# Antibody Fv designs against a Selenomonas 4Fe-4S cluster-binding domain protein

The target was a 4Fe-4S cluster-binding domain-containing protein from Selenomonas.

Target sequence (residues named without a prefix): MSILVPLVSSGITMNEIPGRIAVYFELGNCTQGCPGCHSPHLSEQQVLAITPLEELEGIAETQATKGANAIVLMGGTTNGISKRDLIELLRRLSSILPVCLYSGSDDEEYDKDIARAASISWLKTGSYQKERGGLDNPRTNQRFYEVEEYICMDKSDTYLCVRTRFHDRTYLFQDNQKGDT

Starting Fv (heavy chain H:, light chain L:, each numbered sequentially): VH: EVQLQESGPSLVKPSQTLSLTCSVTGDSISLYYLSWIRKFPGNKLEYMGYIEDDGDTDYHPSLKSRISITRDTSKNQYYLQLNSVTTEDTATYYCASNQQRVWGAGTTVTVSS VL: DIVLTQSPATLSVTPGDSVSLSCRASQSILNGAHWYQQKSHESPRLLIKYATRLLSGIPSRFSGSGSGTDFTLSINSVETEDFGMYFCQQGREDPPTFGGGTKLEIK

Backbone model:
């Protein structure tokens, strides 16, 4: 069965994944009622294009031929999408380009579980809090992770495994100091 | 650090039910999927099905009529039942997690009279 | 079901040789081919995800290439520890399926 995505918009961004030209997909129907949220339309049943995943894949494939080298999904953890569907959505997109998930959730362990299960390449966590700002604010509650999968073996064990390490790269959003003087 | 280990009988008679257990251990147990995969003599691998952390299951269509995958969250154990086995079910059975990124050691089951 | 056809079925080589293993899908899986190694009496282990992405800790002599329907696992200068079975796998379309395997053996 086709996964249906509550798509608000799509396009190209250079700002969400350091060093990448990403196709973004912005999801609606956000159930997070954060005070001071900068994207309130995502939580207020805005007009959505309920879109089959295959259409997102087609957009991503087209942009890949034009030079995009990553995909960012903006939302998914607070949008009424089941965990199963979100993981499958992320896995399907990963067959096209490396994928980043921008979560608005404060449940970082849930977000990391999604990232492990979907084998994505980047994860942003944390709700927007006006007094702390976004990733570019030194006081931010948000984190941006680069996700590494690696082979491990306990030297006393015969089990092989794949493990996931989350490298905090939030500083890459904060080294752009304003030239104020 | 999740470790998976299969256990169960090594010999099952035709027409009986094959029952296997996958025991999960480790300091941080973060399983989303638990899958069962089997390897036949001749090295062919077959995906059998999975169970999610919420108990939802999905089975390979060829096995759907006789397979059951269940779990006991209090014991960190997952179970495979395969009904009405034949000699063609002789295989090494594996449990695997995280989209087959973590595999158990496997258990060999022979179906023979 | 998506059928993955691996060739050759057996590849006999001397350590130091360079080899390529083929996996062909019955329909496009984009970059969704994954490669596993299984040595005798061991469980399979993932080497390469999404056609080309080596996991950390996998020796750099391993590489993957291809997209769509044709995929290749290459081993530059085979070492004695590399002998065993190699499987490609797709999980893009249900049900997940595996190729028939290539046995890499010493000549």
């Amino acid at each position: 069965m086709s996964i249906l995505v509550p798509l608000v918009s799509s396009g190209i961004t250079m700002n969400e994944i350091p060093g990448r030209i990403a196709v973004y997909f912005e999801l609606g129907n956000c159930t997070q009622g954060c005070p001071g949220c900068h994207s309130p339309h995502l939580s207020e049943q805005q007009v959505l294009a309920i879109t089959p995943l295959e259409e997102l894949e087609g957009i991503a494939e087209t942009q890949a031929t034009k030079g995009a080298n990553a995909i960012v999904l903006m939302g998914g953890t607070t949008n009424g999408i089941s965990k199963r569907d979100l993981i499958e959505l992320l896995r399907r997109l990963s067959s096209i380009l490396p994928v980043c998930l921008y979560s608005g959730s404060d449940d970082e362990e849930y977000d990391k579980d999604i990232a492990r299960a979907a084998s994505i390449s980047w994860l942003k966590t944390g709700s927007y809090q006006k007094e702390r700002g976004g990733l570019d604010n030194p006081r931010t509650n948000q984190r941006f992770y680069e996700v590494e999968e690696y082979i491990c073996m306990d030297k006393s064990d015969t089990y092989l495994c794949v493990r996931t390490r989350f490298h905090d790269r939030t500083y890459l959003f904060q080294d752009n100091q304003k030239g104020d003087t | 650090e999740v470790q998976l280990q299969e256990s169960g009988p090594s010999l099952v008679k035709p027409s009986q039910t094959l029952s296997l257990t996958c025991s999960v251990t480790g300091d941080s147990i973060s399983l989303y999927y638990l899958s069962w995969i089997r390897k036949f003599p001749g090295n062919k691998l077959e995906y059998m099905g999975y169970i999610e952390d919420d108990g939802d299951t999905d089975y390979h269509p060829s096995l759907k009529s006789r397979i059951s995958i269940t779990r006991d969250t209090s014991k960190n154990q997952y179970y495979l039942q395969l009904n009405s086995v034949t000699t063609e079910d002789t295989a090494t059975y594996y449990c695997a997690s995280n989209q087959q990124r973590v595999w158990g050691a496997g258990t060999t089951v022979t179906v023979s009279s | 079901d998506i059928v993955l056809t691996q060739s050759p079925a057996t590849l006999s080589v001397t350590p130091g040789d360079s080899v390529s293993l083929s996996c062909r899908a019955s329909q496009s899986i984009l970059n969704g081919a994954h490669w596993y190694q299984q040595k005798s009496h061991e469980s399979p282990r993932l080497l390469i995800k999404y056609a080309t992405r080596l996991l950390s800790g996998i020796p750099s002599r391993f590489s993957g290439s291809g997209s769509g329907t044709d995929f290749t696992l290459s081993i530059n200068s085979v070492e004695t520890e590399d002998f065993g079975m190699y499987f490609c796998q797709q999980g893009r379309e249900d049900p997940p399926t595996f190729g028939g395997g290539t046995k890499l053996e010493i000549k």

Nothing was measured at the bench; every structure and outcome here is a computed prediction.

## Design 1: H:S30R/L:R53W

In the starting Fv, the initial reference, H:Ser30 hydrogen-bonded to target Asp113, while L:Arg53 bonded to the backbone of Ser94 and lay against Pro98. With arginine and tryptophan in their respective places, the design ranked far worse. No reliable binding pose emerged, so new contacts could not be read. Either larger side chain may have disrupted a useful hydrogen bond.

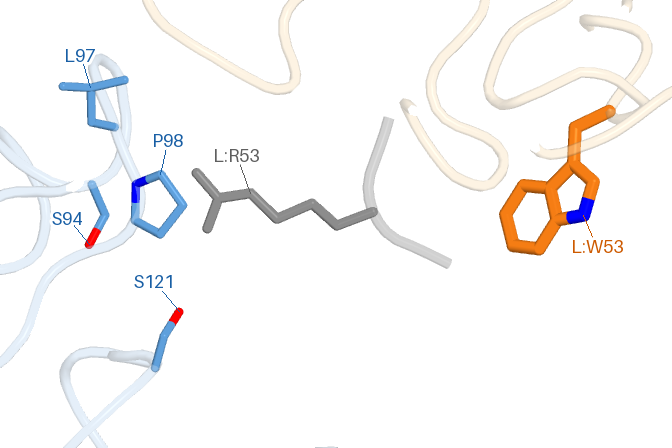
L:R53W overlaid on the reference pose, with the old side chain gray, the new one orange, and target Ser94, Leu97, Pro98 and Ser121 blue. Only one of the repeated predictions is pictured each time, with dashes for its possible hydrogen bonds; a bond that most other predictions lack is treated as absent in the text.

## Design 2: L:N31F/L:L55H

Phenylalanine replaced L:Asn31, which hydrogen-bonded to the target backbone at Ser95 and Ile96. Histidine replaced L:Leu55, which rested against Glu149, Ile151 and Val162. The calculation strongly disfavored the pair and could not place the Fv with confidence. A polar histidine may suit the hydrophobic Ile151 and Val162 poorly, and a phenyl ring cannot supply a conventional hydrogen bond.

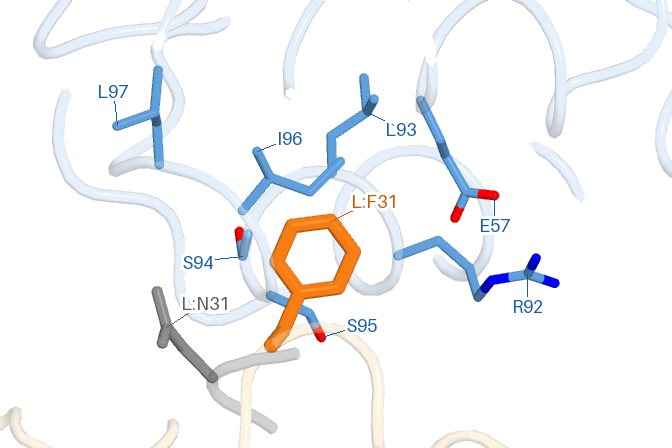
L:N31F superimposed on the reference pose, near target Ser94, Ser95 and Ile96.

## Design 3: H:E52D/L:R92Y

H:Glu52, salt-bridged to target Arg84, was shortened to aspartate. L:Arg92 became tyrosine; it had paired with Glu57 and bonded to the backbone of target Arg92, close to that residue's like charge. The modelled interface deteriorated sharply, leaving no dependable pose. Aspartate may have fallen short of Arg84, but the effects of the two changes could not be separated.

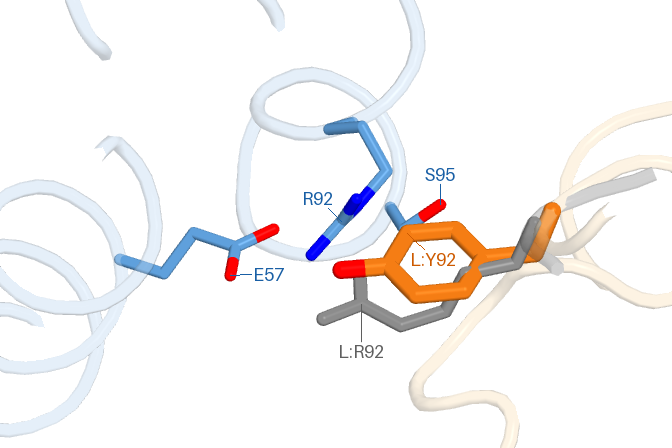
L:R92Y placed on the reference pose, with target Glu57, Arg92 and Ser95.

## Design 4: L:K49N/L:Y50T

Framework residue L:Lys49 formed a salt bridge with target Glu149 and a hydrogen bond with Ser119, and its CDR-L2 neighbor L:Tyr50 covered Ser94 and Ser95. Changing them to asparagine and threonine was expected to hurt badly. The resulting pose was uncertain, but losing a complementary charge and a broad ring together was a plausible cause.

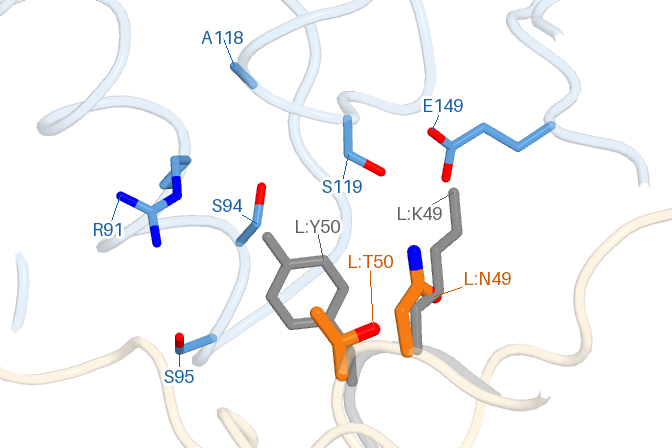
L:K49N/L:Y50T overlaid on the reference pose, beside target Ser94, Ser95, Ser119 and Glu149.

## Design 5: H:Y33F/L:S56N

H:Tyr33, which only grazed target Ile87, lost its hydroxyl. Asparagine replaced L:Ser56, which hydrogen-bonded to Glu148, touched Tyr150 and paired backbone to backbone with Glu149 and Ile151. This design ranked far below the reference and had no trustworthy pose. Such close pairing with a target strand may leave little room for a larger side chain.

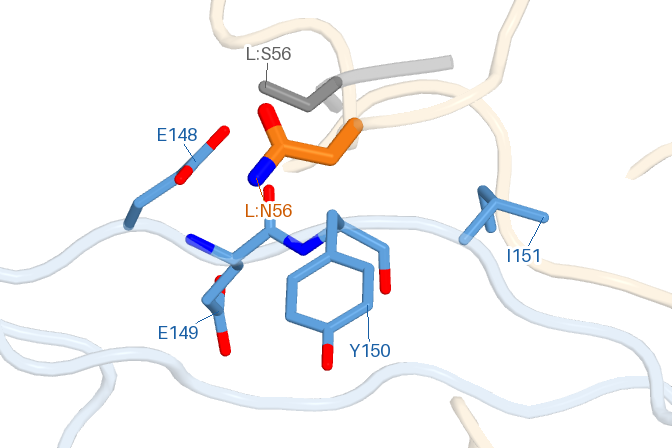
L:S56N set on the reference pose, alongside target Glu148, Glu149, Tyr150 and Ile151.

## Design 6: L:R53Q/L:R92Y

Glutamine replaced L:Arg53 at the target's Ser94 backbone and Pro98, and tyrosine replaced L:Arg92 beside target Glu57 and Arg92. The combination was heavily disfavored by the calculation, which found no convincing pose. As in design 1, the contacts of L:Arg53 may have been hard to replace, although neither design isolated that position.

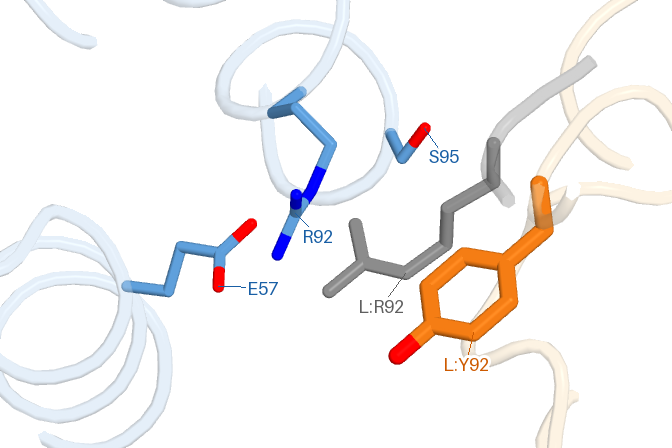
L:R92Y superimposed on the reference pose, among target Glu57, Arg92 and Ser95.

## Design 7: H:D54E/L:N31R

H:Asp54, which had no persistent target contact, became glutamate. Arginine replaced L:Asn31, which leaned on Ser95 and bonded to the backbones of Ser95 and Ile96. The design ranked better and became the reference, carrying both changes forward.

L:Arg31 kept the hydrogen bonds but not the packing on Ser95, and H:Glu54 found no steady partner. Elsewhere, H:Arg101 lost its backbone bond to Val162, H:Ala105 left Tyr159, and L:Leu55 left Glu149. These contacts did not explain the gain.

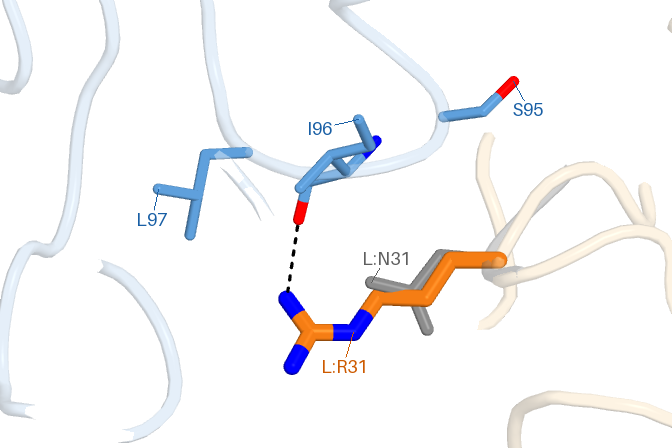
L:N31R with target Ser95, Ile96 and Leu97.

## Design 8: L:L30K/L:R92Y

L:Leu30 in CDR-L1, lying against target Glu61 and Ile96, became lysine. L:Arg92 in CDR-L3, still bridged to Glu57 and close to target Arg92, became tyrosine. The modelled interface improved, and both changes entered the reference.

L:Lys30 formed a salt bridge with Glu61 and touched Ser95. L:Tyr92 hydrogen-bonded to Glu57 and packed against target Arg92 and Ser95. The pair probably matched the local charges better, giving an acid a partner while removing repulsion between arginines. L:R92Y had also appeared in designs 3 and 6, so those losses may have come from its companion changes or the earlier background.

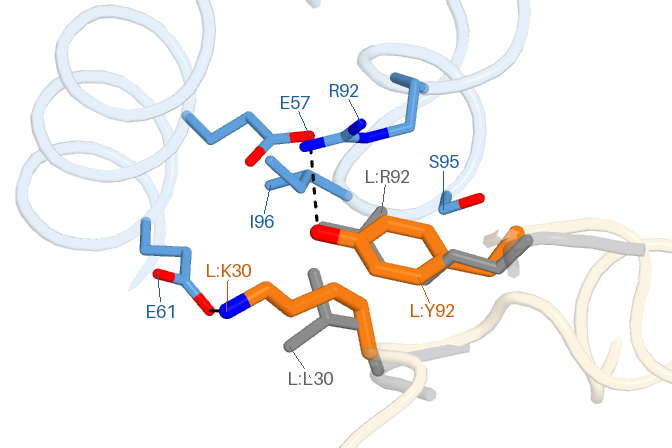
L:L30K/L:R92Y with target Glu57, Glu61, Arg92, Ser95 and Ile96.

## Design 9: H:R101K/L:Y92Q

H:Arg101 in CDR-H3 hydrogen-bonded to target Ser119 and formed a salt bridge with Glu149. It became lysine, while glutamine replaced L:Tyr92 against target Glu57, Arg92 and Ser95. The design ranked far worse, with its placement unresolved. Lysine kept the charge, so the loss may have reflected a need for arginine's branched hydrogen-bonding tip, the tyrosine ring, or both.

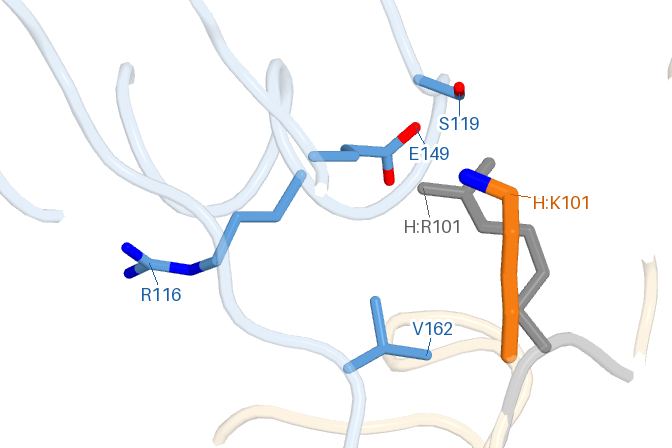
H:R101K overlaid on the reference pose, near target Arg116, Ser119, Glu149 and Val162.

## Design 10: H:Y33P/L:Y92W

Proline replaced H:Tyr33, which had no lasting target contact in the reference, and tryptophan replaced L:Tyr92, the hydrogen-bond partner of Glu57. These changes were expected to hurt greatly, and no reliable complex was predicted. Proline could have distorted CDR-H1, while tryptophan was bulkier than tyrosine and lacked its hydroxyl.

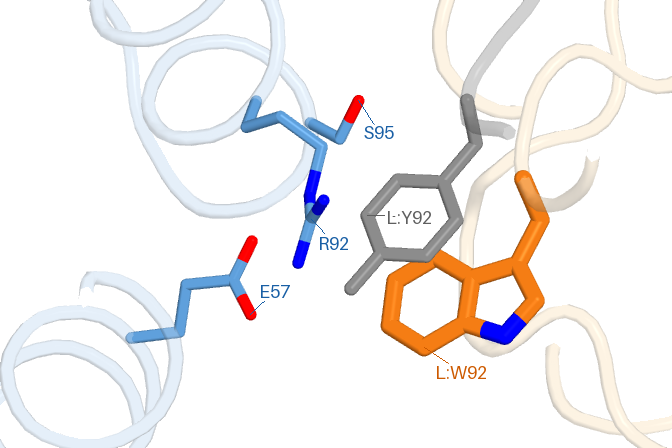
L:Y92W placed on the reference pose, beside target Glu57, Arg92 and Ser95.

## Design 11: H:D27S/L:S56N

H:Asp27, with no regular target partner, became serine. L:Ser56, lying along the target strand from Glu148 to Ile151, became asparagine. The calculation disfavored the result.

L:Asn56 kept the hydrogen bond to Glu148, the contact with Tyr150 and the backbone bond to Ile151. It lost the packing on Glu148 and the backbone bond to Glu149. Together with design 5, this suggested that the smaller serine allowed closer strand pairing.

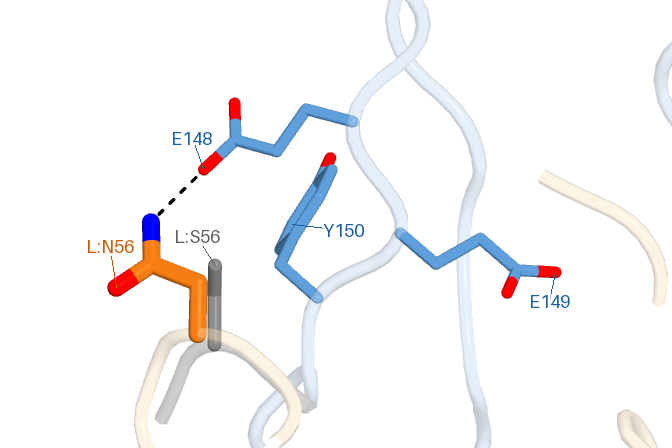
L:S56N with target Glu148, Glu149 and Tyr150.

## Design 12: H:R101N/L:R53M

Asparagine replaced H:Arg101 at target Ser119 and Glu149, and methionine replaced L:Arg53 at Ser94 and Pro98. The modelled interface deteriorated severely, and new contacts could not be assigned. Neutral asparagine could not form a salt bridge, nor could methionine's side chain donate a hydrogen bond, so either change may have been responsible.

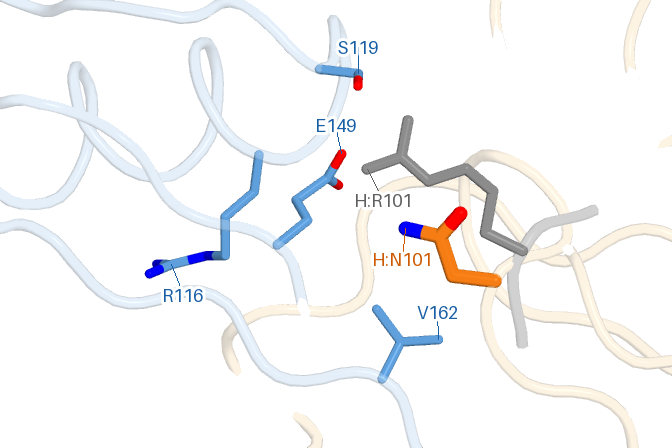
H:R101N set on the reference pose, with target Arg116, Ser119, Glu149 and Val162.

## Design 13: L:Y50Q/L:Y92W

L:Tyr50, over target Ser94 and Ser95, became glutamine, and L:Tyr92, against target Glu57, Arg92 and Ser95, became tryptophan. The design ranked much worse and lacked a credible pose. Both tyrosines had met the same target helix, so changing them together may have spoiled the fit around Ser95.

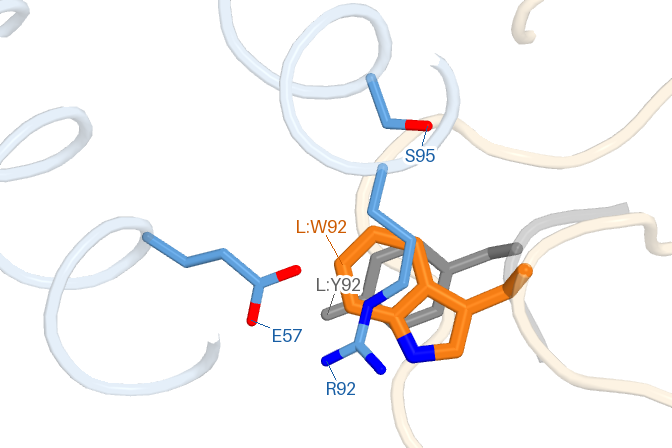
L:Y92W with target Glu57, Arg92 and Ser95.

## Design 14: H:Q99D/H:R101Y

Within CDR-H3, aspartate replaced H:Gln99, which rested on target Arg91, and tyrosine replaced H:Arg101, the partner of Ser119 and Glu149. The pair was expected to hurt.

H:Asp99 gained a salt bridge to Arg91, and H:Tyr101 bonded to Ser119 and touched Val162. However, the bridge from this position to Glu149 disappeared, as did the backbone hydrogen bond from L:Gly91 to target Arg91. The new charge pair apparently did not make up for these losses.

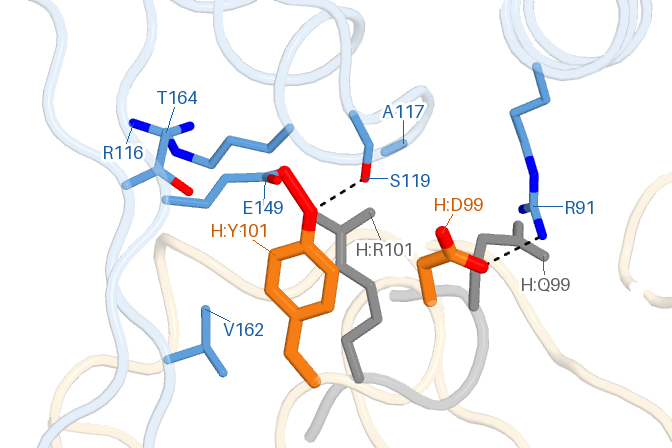
H:Q99D/H:R101Y with target Arg91, Ala117, Ser119, Glu149 and Val162.

## Design 15: L:G32H/L:Y92V

L:Gly32, which just brushed target Ser95, became histidine, and valine replaced L:Tyr92 beside target Glu57, Arg92 and Ser95. The calculation strongly disfavored this design and left its pose in doubt. Histidine may have crowded a space suited to glycine, while valine offered neither tyrosine's reach nor its hydroxyl.

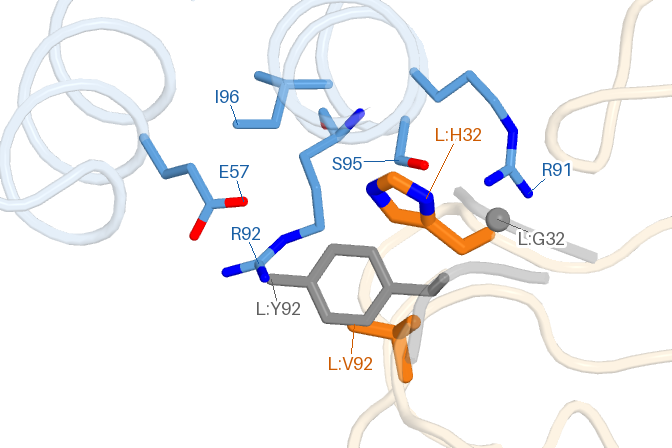
L:G32H/L:Y92V overlaid on the reference pose, near target Glu57, Arg91, Arg92, Ser95 and Ile96.

## Design 16: H:Y32F/L:Y92Q

Phenylalanine replaced H:Tyr32, which sat against target Ile87 and Ala117, and glutamine replaced L:Tyr92 at target Glu57, Arg92 and Ser95. The result ranked far worse, without a well-defined pose. Every design that removed L:Tyr92 had fared similarly, which pointed toward that change, though it was never made alone.

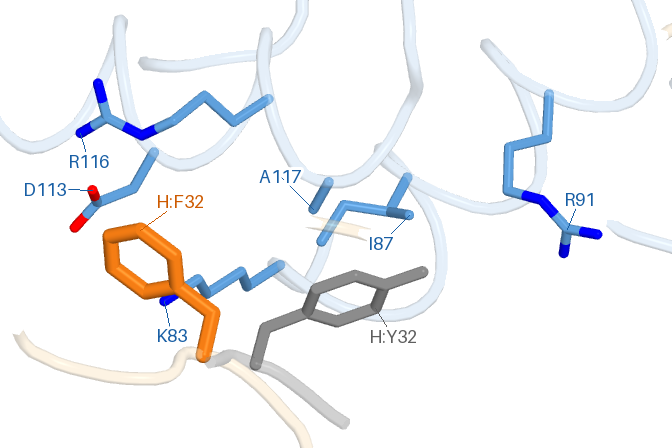
H:Y32F superimposed on the reference pose, among target Lys83, Ile87, Asp113 and Ala117.

## Design 17: H:Y32I/H:D56Y

H:Tyr32, on target Ile87 and Ala117, became isoleucine, and H:Asp56, a CDR-H2 residue without a stable target contact, became tyrosine. The calculation favored the design, and it became the reference.

H:Ile32 kept the old contacts and added Asp113 and Ile114, while H:Tyr56 lay against Arg84. Nearby, H:Tyr33 settled onto Ile87 and H:Glu54 formed a salt bridge with Lys83, although H:Tyr50 lost its hydrogen bond to Arg84. A compact branched side chain may have fitted better between the target helices, and an aromatic ring can pack well on arginine. Neither change could be credited alone.

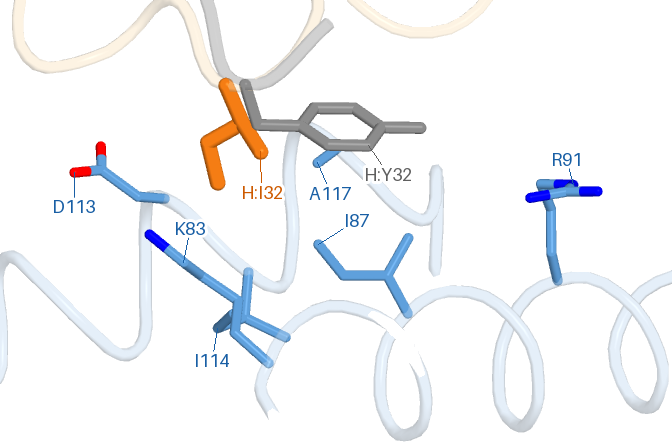
H:Y32I with target Lys83, Ile87, Asp113, Ile114 and Ala117.

## The resulting Fv: H:Y32I/H:D54E/H:D56Y/L:L30K/L:N31R/L:R92Y

Design 17 was the best overall. It ranked far better than the starting Fv, and its interface was predicted with confidence.

Final sequence: VH: EVQLQESGPSLVKPSQTLSLTCSVTGDSISLIYLSWIRKFPGNKLEYMGYIEDEGYTDYHPSLKSRISITRDTSKNQYYLQLNSVTTEDTATYYCASNQQRVWGAGTTVTVSS VL: DIVLTQSPATLSVTPGDSVSLSCRASQSIKRGAHWYQQKSHESPRLLIKYATRLLSGIPSRFSGSGSGTDFTLSINSVETEDFGMYFCQQGYEDPPTFGGGTKLEIK

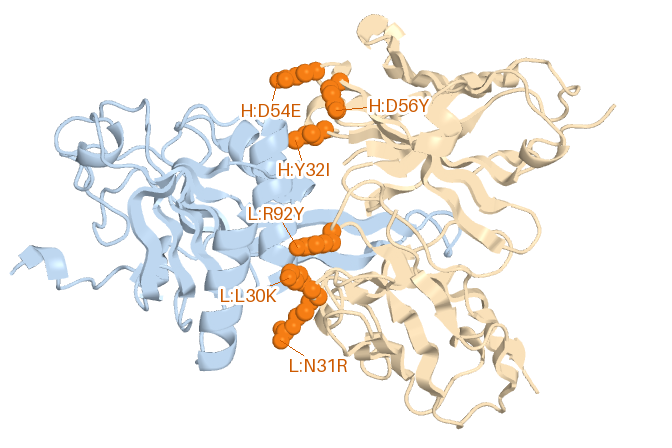
The whole final complex, with the target pale blue, the binder pale orange, and side chains that differ from the start as orange spheres.

## What the predictions favored

Along the target helices, the predictions favored complementary charges combined with close packing. Lysine at L:30 met Glu61, while acids at H:52, H:53 and H:54 met Lys83 and Arg84. Tyrosines at L:92 and H:56 lay against target arginines, and isoleucine at H:32 fitted among Ile87, Ile114 and Ala117. Around Ser94 and Ser95, the favored designs kept the ring of L:Tyr50 and hydrogen bonds to the target backbone from L:Arg31 and L:Arg53.

On the target strands, the calculation preferred the original residues: positive H:Arg101 and L:Lys49 at Glu149, hydrophobic L:Leu55 on Ile151 and Val162, and small L:Ser56 where the backbones paired.

Because changes always came in pairs, these preferences for single positions remained inferences. With that limit, the predictions argued against replacing H:Arg101, L:Arg53, L:Tyr50 or L:Tyr92, enlarging L:Ser56 or L:Gly32, and shortening or neutralizing the side chains that reached target Glu149.